User: The target is D-aminoacyl-tRNA deacylase from Psychrobacter arcticus.

Target sequence: MRALIQRVKHASVSVDGHDVGAIEHGVLAYIGLGHDDNLQSAQRMVDKILTYRIFENDDDPAKYGKLDKNVQQVDGGLLLVSQFTLMAKTDKGRRPDFGGAMAPDAAQDLFAQLIAYAKTQHVDVATGQFGADMQVLSVNDGPLNFLLEVP

Starting nanobody, numbered sequentially: QVQLQESGGGLVQAGGSLRLSCAASGQTFNIVAMGWFRQAPGKEREFVALIFSSGGDTYYADSVQGRFTISRDNAETTVYLQMNSLKPEDTAVYYCAAFKLEDPRSVNIDVYWGQGTQVTVSS

All structures and binding effects here are computed, not measured.

Can the binder edit Val111 to Ile be regarded as beneficial for engaging the target?

Model: Yes, it is predicted to be beneficial. In CDR3, Val111 only grazes the target's Lys119, whereas Ile rests against it, probably because its extra carbon reaches the lysine's nonpolar stem. Binder Leu50 loses target Tyr117 and binder Val107 loses target Ala112, but this candidate becomes the incumbent.

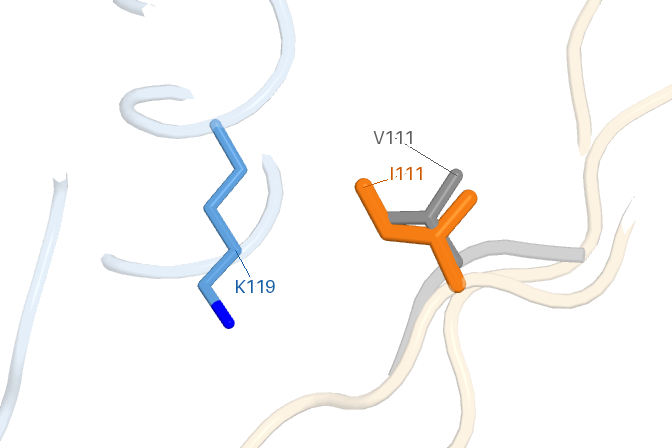
Val111 to Ile beside target Lys119, with the old side chain gray, the new one orange and target residues blue. Here and below, any dashes link polar atoms that lie close in one sampled model; the discussion ignores those that don't recur across predictions.

User: Would Val32 to Ile with Pro104 to Leu hurt how this binder sticks?

Model: Yes, the pair is predicted to hurt. In CDR1, Ile32 settles against target Ala112, which Val barely reaches. In CDR3, Leu104 keeps proline's backbone hydrogen bond to target Gln108. Contacts also appear elsewhere, so they don't explain the decline. Neither edit is kept.

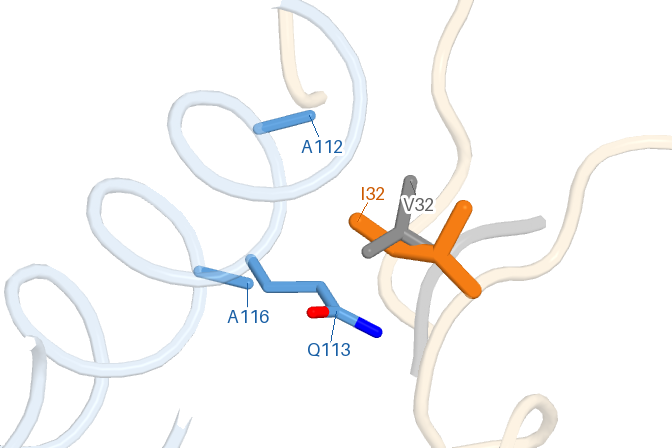
Val32 to Ile, with target Ala112, Gln113 and Ala116.

User: Weaker or stronger: the binder with Ser53 to Phe and Phe99 to Leu?

Model: Stronger, by prediction. Position 53 in CDR2 has no stable target contact either way. In CDR3, Leu99 keeps phenylalanine's contacts with target Ala116 and Thr120 but releases Lys119. Binder Phe47, Leu50 and Phe52 gain contacts with target Gln121, Tyr117 and Ala116, respectively. A smaller residue at 99 may let the helix sit closer, though neither edit can be credited alone. Both join the incumbent.

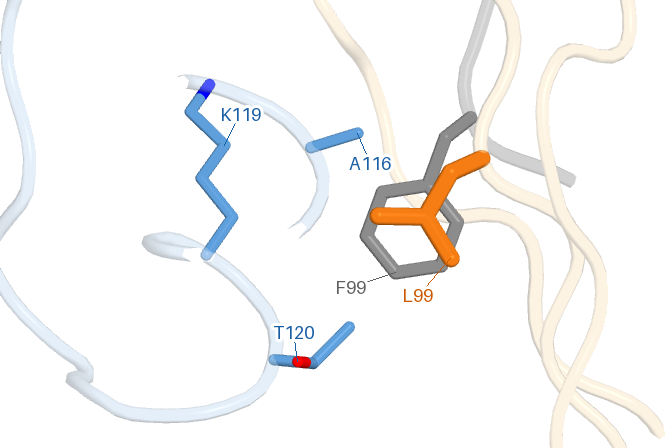
Phe99 to Leu, with target Ala116, Lys119 and Thr120.

User: Evaluate the effect of Phe52 to Asn on affinity.

Model: Predicted affinity decreases sharply. The CDR2 ring lies against target Leu39, Gln113, Ala116 and Tyr117, and with Asn no reliable binding pose emerges. A small polar amide probably cannot cover this largely nonpolar patch. Phe52 stays.

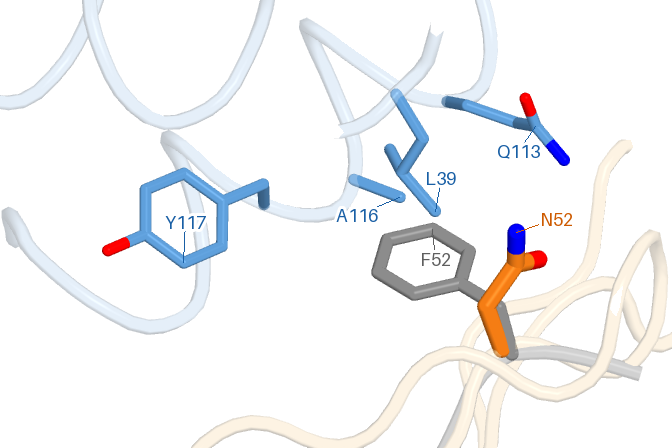
Phe52 to Asn, overlaid on the earlier pose, with target Leu39, Gln113, Ala116 and Tyr117.

User: Can Ile111 to Phe be considered beneficial?

Model: No, it is modelled as detrimental. Phe keeps the contact with target Lys119 and adds Thr120, but the ring may suit this spot less well than compact, branched Ile. The incumbent stands.

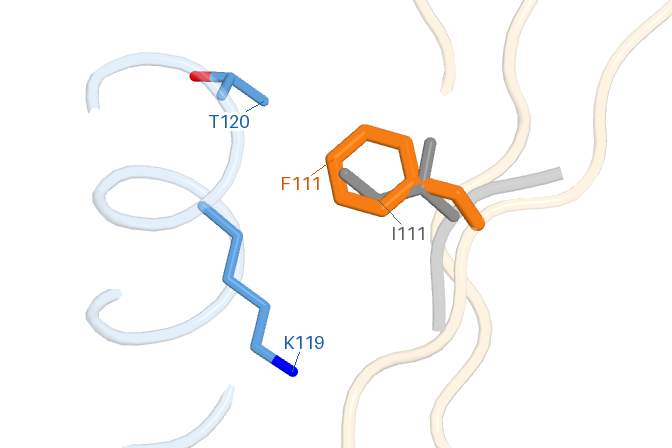
Ile111 to Phe, with target Lys119 and Thr120.

User: Would Tyr59 to Met hurt binding?

Model: No, likely no real effect in the predictions. At this CDR2 position, Met retains tyrosine's contacts with target Leu39, Gln43 and Tyr117 without its hydrogen bond to Gln40, suggesting that bond is dispensable. The contacts recently gained by binder Phe47, Leu50 and Phe52 disappear, while binder Val32 meets target Gln113. Tyr59 stays.

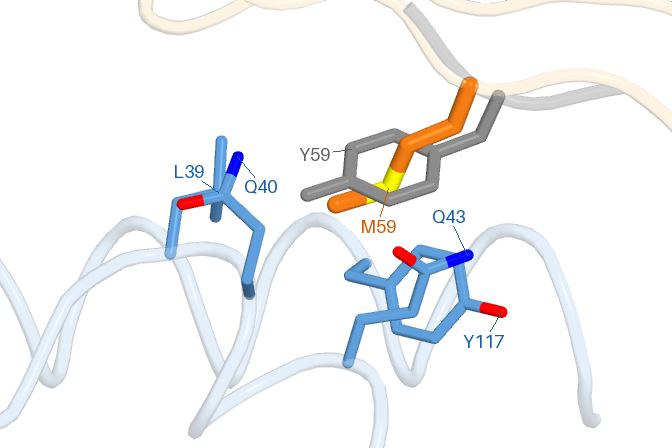
Tyr59 to Met, with target Leu39, Gln40, Gln43 and Tyr117.

User: Weaker or stronger with Tyr59 to Leu?

Model: Weaker, as modelled. Leu touches the same target residues as Met, but its surroundings rearrange. The backbones of binder Thr58 and Tyr60 bond to target Gln40 and Gln43, while binder Phe47 trades target Thr120 for Tyr117 and binder Leu50 loses both. Shorter than Tyr or Met, Leu may draw this strand inward at its neighbours' expense. It is dropped.

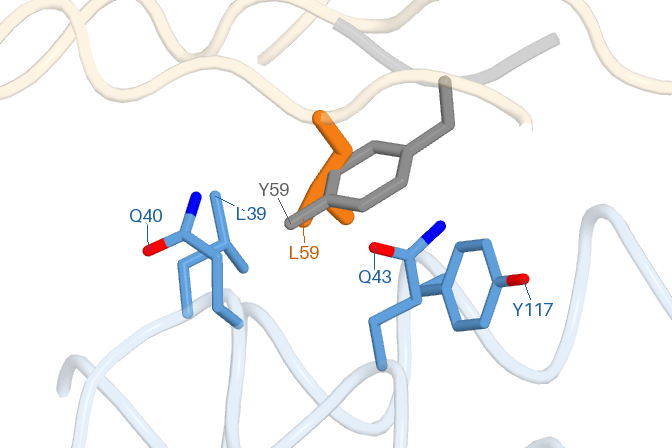
Tyr59 to Leu, with target Leu39, Gln40, Gln43 and Tyr117.

User: Evaluate Pro104 to Leu on its own.

Model: Computed affinity decreases greatly. The backbone hydrogen bond to target Gln108 survives, so the contacts offer no explanation. Proline restricts backbone motion and may hold CDR3 in shape, which would also fit the earlier decline alongside Val32 to Ile. Pro104 remains.

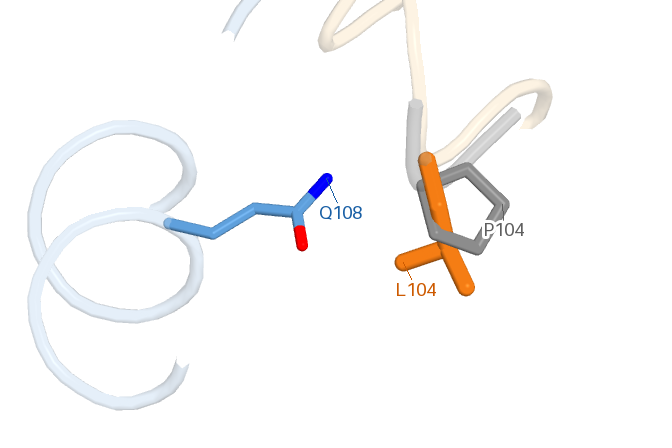
Pro104 to Leu, with target Gln108.

User: Can Leu99 to Arg with Ile111 to Ala be regarded as beneficial?

Model: No, the pair is predicted to be highly detrimental. The incumbent's Leu99 meets target Ala116 and Thr120, and its Ile111 meets Lys119, but this candidate has no dependable pose. Arg brings positive charge near that lysine and Ala removes nonpolar surface, so either could be responsible. Both are discarded.

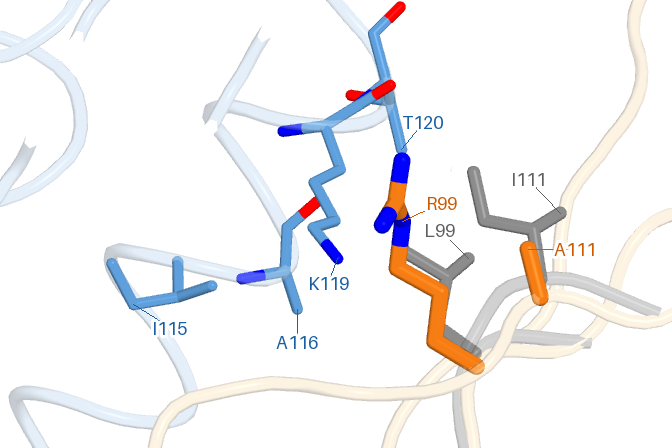
Leu99 to Arg and Ile111 to Ala, overlaid on the earlier pose, with target Ile115, Ala116, Lys119 and Thr120.

User: Would Ile111 to Leu hurt?

Model: Yes, it's predicted to hurt badly. Ile leans on target Lys119, while its isomer yields no trustworthy pose. Ile and Val branch right next to the backbone, unlike Leu, Phe or Ala, and that shape may support the end of CDR3. Ile111 stays.

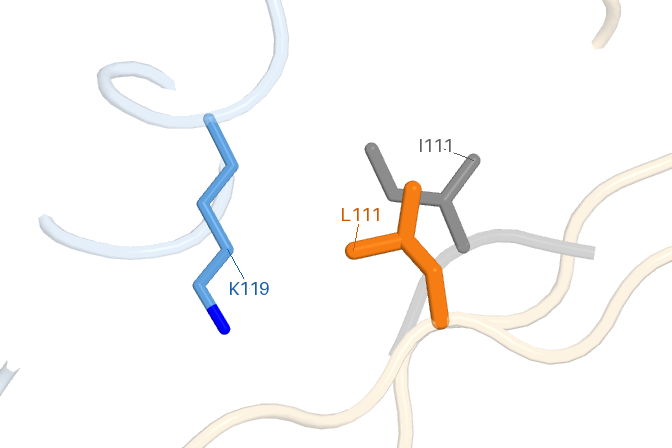
Ile111 to Leu, with target Lys119.

User: Weaker or stronger with Ile109 to Val?

Model: Stronger, according to the model. This CDR3 residue keeps its contacts with target Ile115 and Ala116 and its backbone hydrogen bond to Lys119, while its side chain lets go of that lysine. The backbone bond to target Gln108 passes from binder Pro104 to Arg105, and binder Val107 now touches Gln108 too. Trimming a carbon may let the loop settle better along the helix. This is the new incumbent.

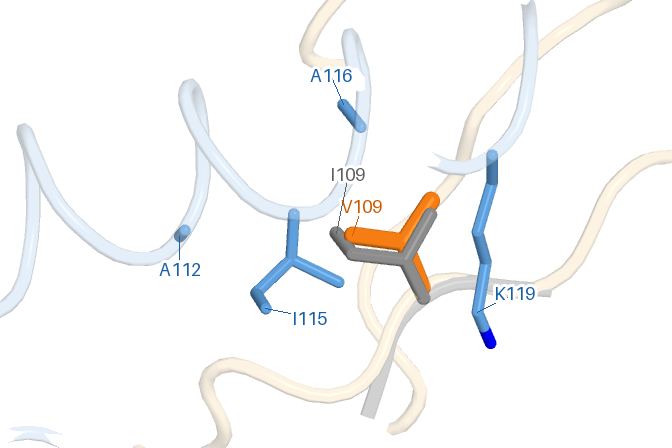
Ile109 to Val, with target Ala112, Ile115, Ala116 and Lys119.

User: Evaluate Tyr59 to Leu now that Val109 is in place.

Model: Expected affinity decreases steeply. Leu still touches target Leu39, Gln43 and Tyr117, but the pose shifts. The earlier rearrangement recurs, with new backbone bonds to target Gln40 and Gln43, and binder Phe47 and Leu50 both leaving target Thr120. The added bonds apparently cannot repay the lost packing. Tyr59 is retained.

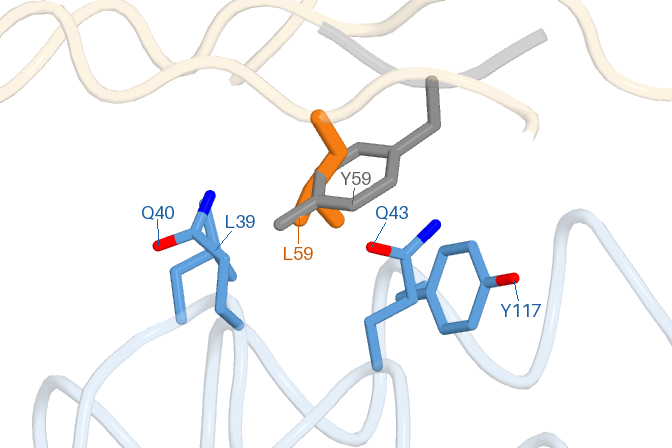
Tyr59 to Leu in the Val109 background, with target Leu39, Gln40, Gln43 and Tyr117.

User: Can Phe52 to Leu with Ser106 to Thr be called beneficial?

Model: No, the prediction is strongly detrimental, and no convincing pose remains. Ser106 in CDR3 only brushes target Gln108 and Ala112, whereas Phe52 is extensively engaged. Losing the ring is the likelier cause, though the pair doesn't isolate it. Neither edit is kept.

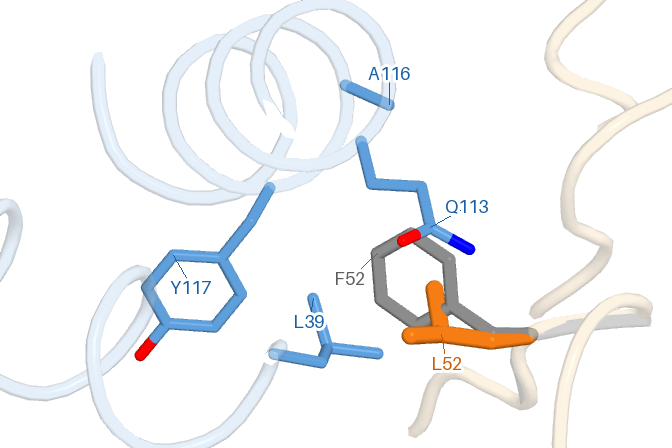
Phe52 to Leu, overlaid on the earlier pose, with target Leu39, Gln113, Ala116 and Tyr117.

User: Would Leu50 to Ile with Phe52 to Asp hurt?

Model: Yes, it's predicted to hurt severely, leaving the binder's placement uncertain. Leu50 in CDR2 ordinarily touches target Tyr117 and Thr120, beside the patch Phe52 covers. Burying a charged Asp there is probably costly, and Ile's share cannot be separated. The incumbent holds.

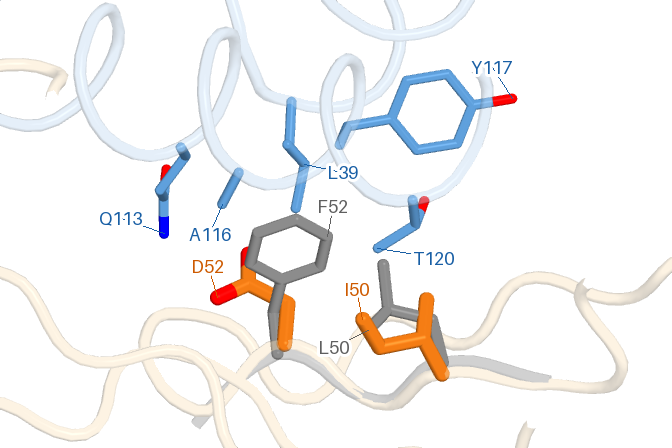
Leu50 to Ile and Phe52 to Asp, overlaid on the earlier pose, with target Leu39, Gln113, Ala116, Tyr117 and Thr120.

User: Weaker or stronger with Phe52 to Leu and Asp57 to Ser?

Model: Much weaker in the predictions, with no reliable pose. Besides removing the ring, this replaces a CDR2 aspartate that touches target Leu39 and hydrogen-bonds to Gln40. Ser may be too short for that role, but losing Phe52 could suffice. Both edits are dropped.

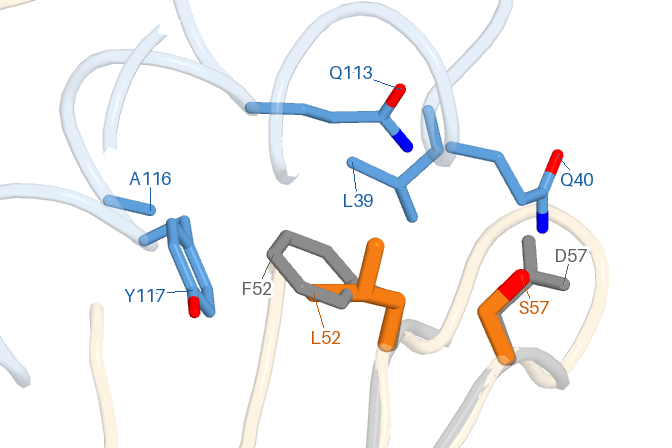
Phe52 to Leu and Asp57 to Ser, overlaid on the earlier pose, with target Leu39, Gln40, Gln113, Ala116 and Tyr117.

User: Evaluate Asp103 to Pro.

Model: Predicted affinity decreases. Neither residue steadily contacts the target, so the effect is presumably indirect, perhaps from a second proline bending CDR3. Binder Arg105 and Val107 lose target Gln108, although binder Val32 and Val109 gain target Gln113 and Ala112, respectively. Asp103 stays.

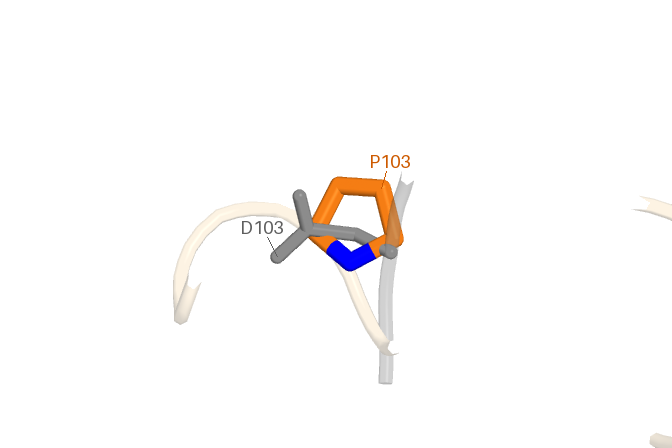
Asp103 to Pro, with no target residue close enough to be drawn.

User: Which design is best overall, and what does this target want?

Model: The best carries Ser53 to Phe, Phe99 to Leu, Ile109 to Val and Val111 to Ile. It has a confident modelled interface and is predicted to bind far better than the start.

Final sequence: QVQLQESGGGLVQAGGSLRLSCAASGQTFNIVAMGWFRQAPGKEREFVALIFFSGGDTYYADSVQGRFTISRDNAETTVYLQMNSLKPEDTAVYYCAALKLEDPRSVNVDIYWGQGTQVTVSS

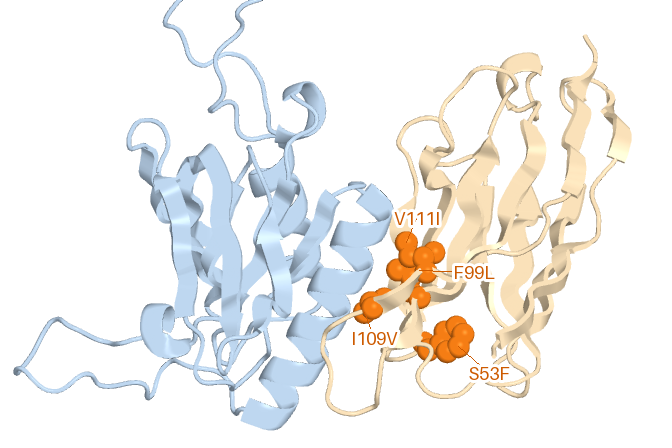
The final complex, with the target pale blue, the binder pale orange and the changed side chains as orange spheres.

The predictions favor nonpolar coverage of the target helix running from Gln108 to Gln121, and of nearby Leu39. On the binder, that means an aromatic Phe52 over the target's Leu39 and Tyr117, with a long side chain, Tyr or Met, at 59. Binder Leu50, Leu99 and framework Phe37 and Phe47 gather around target Thr120, while binder Asp57 bonds to target Gln40.

In CDR3, they favor compact branched residues, with Val109 against target Ile115 and Ala116, and Ile111 against target Lys119. Binder Val107 covers target Phe111, Ala112 and Phe130, and backbone hydrogen bonds secure the loop to target Gln108 and Lys119.

They disfavor smaller or polar replacements for binder Phe52, Leu at 59, Leu or Phe at 111, and the loop edits Pro104 to Leu and Asp103 to Pro. Extra contacts alone are no sign of better predicted binding.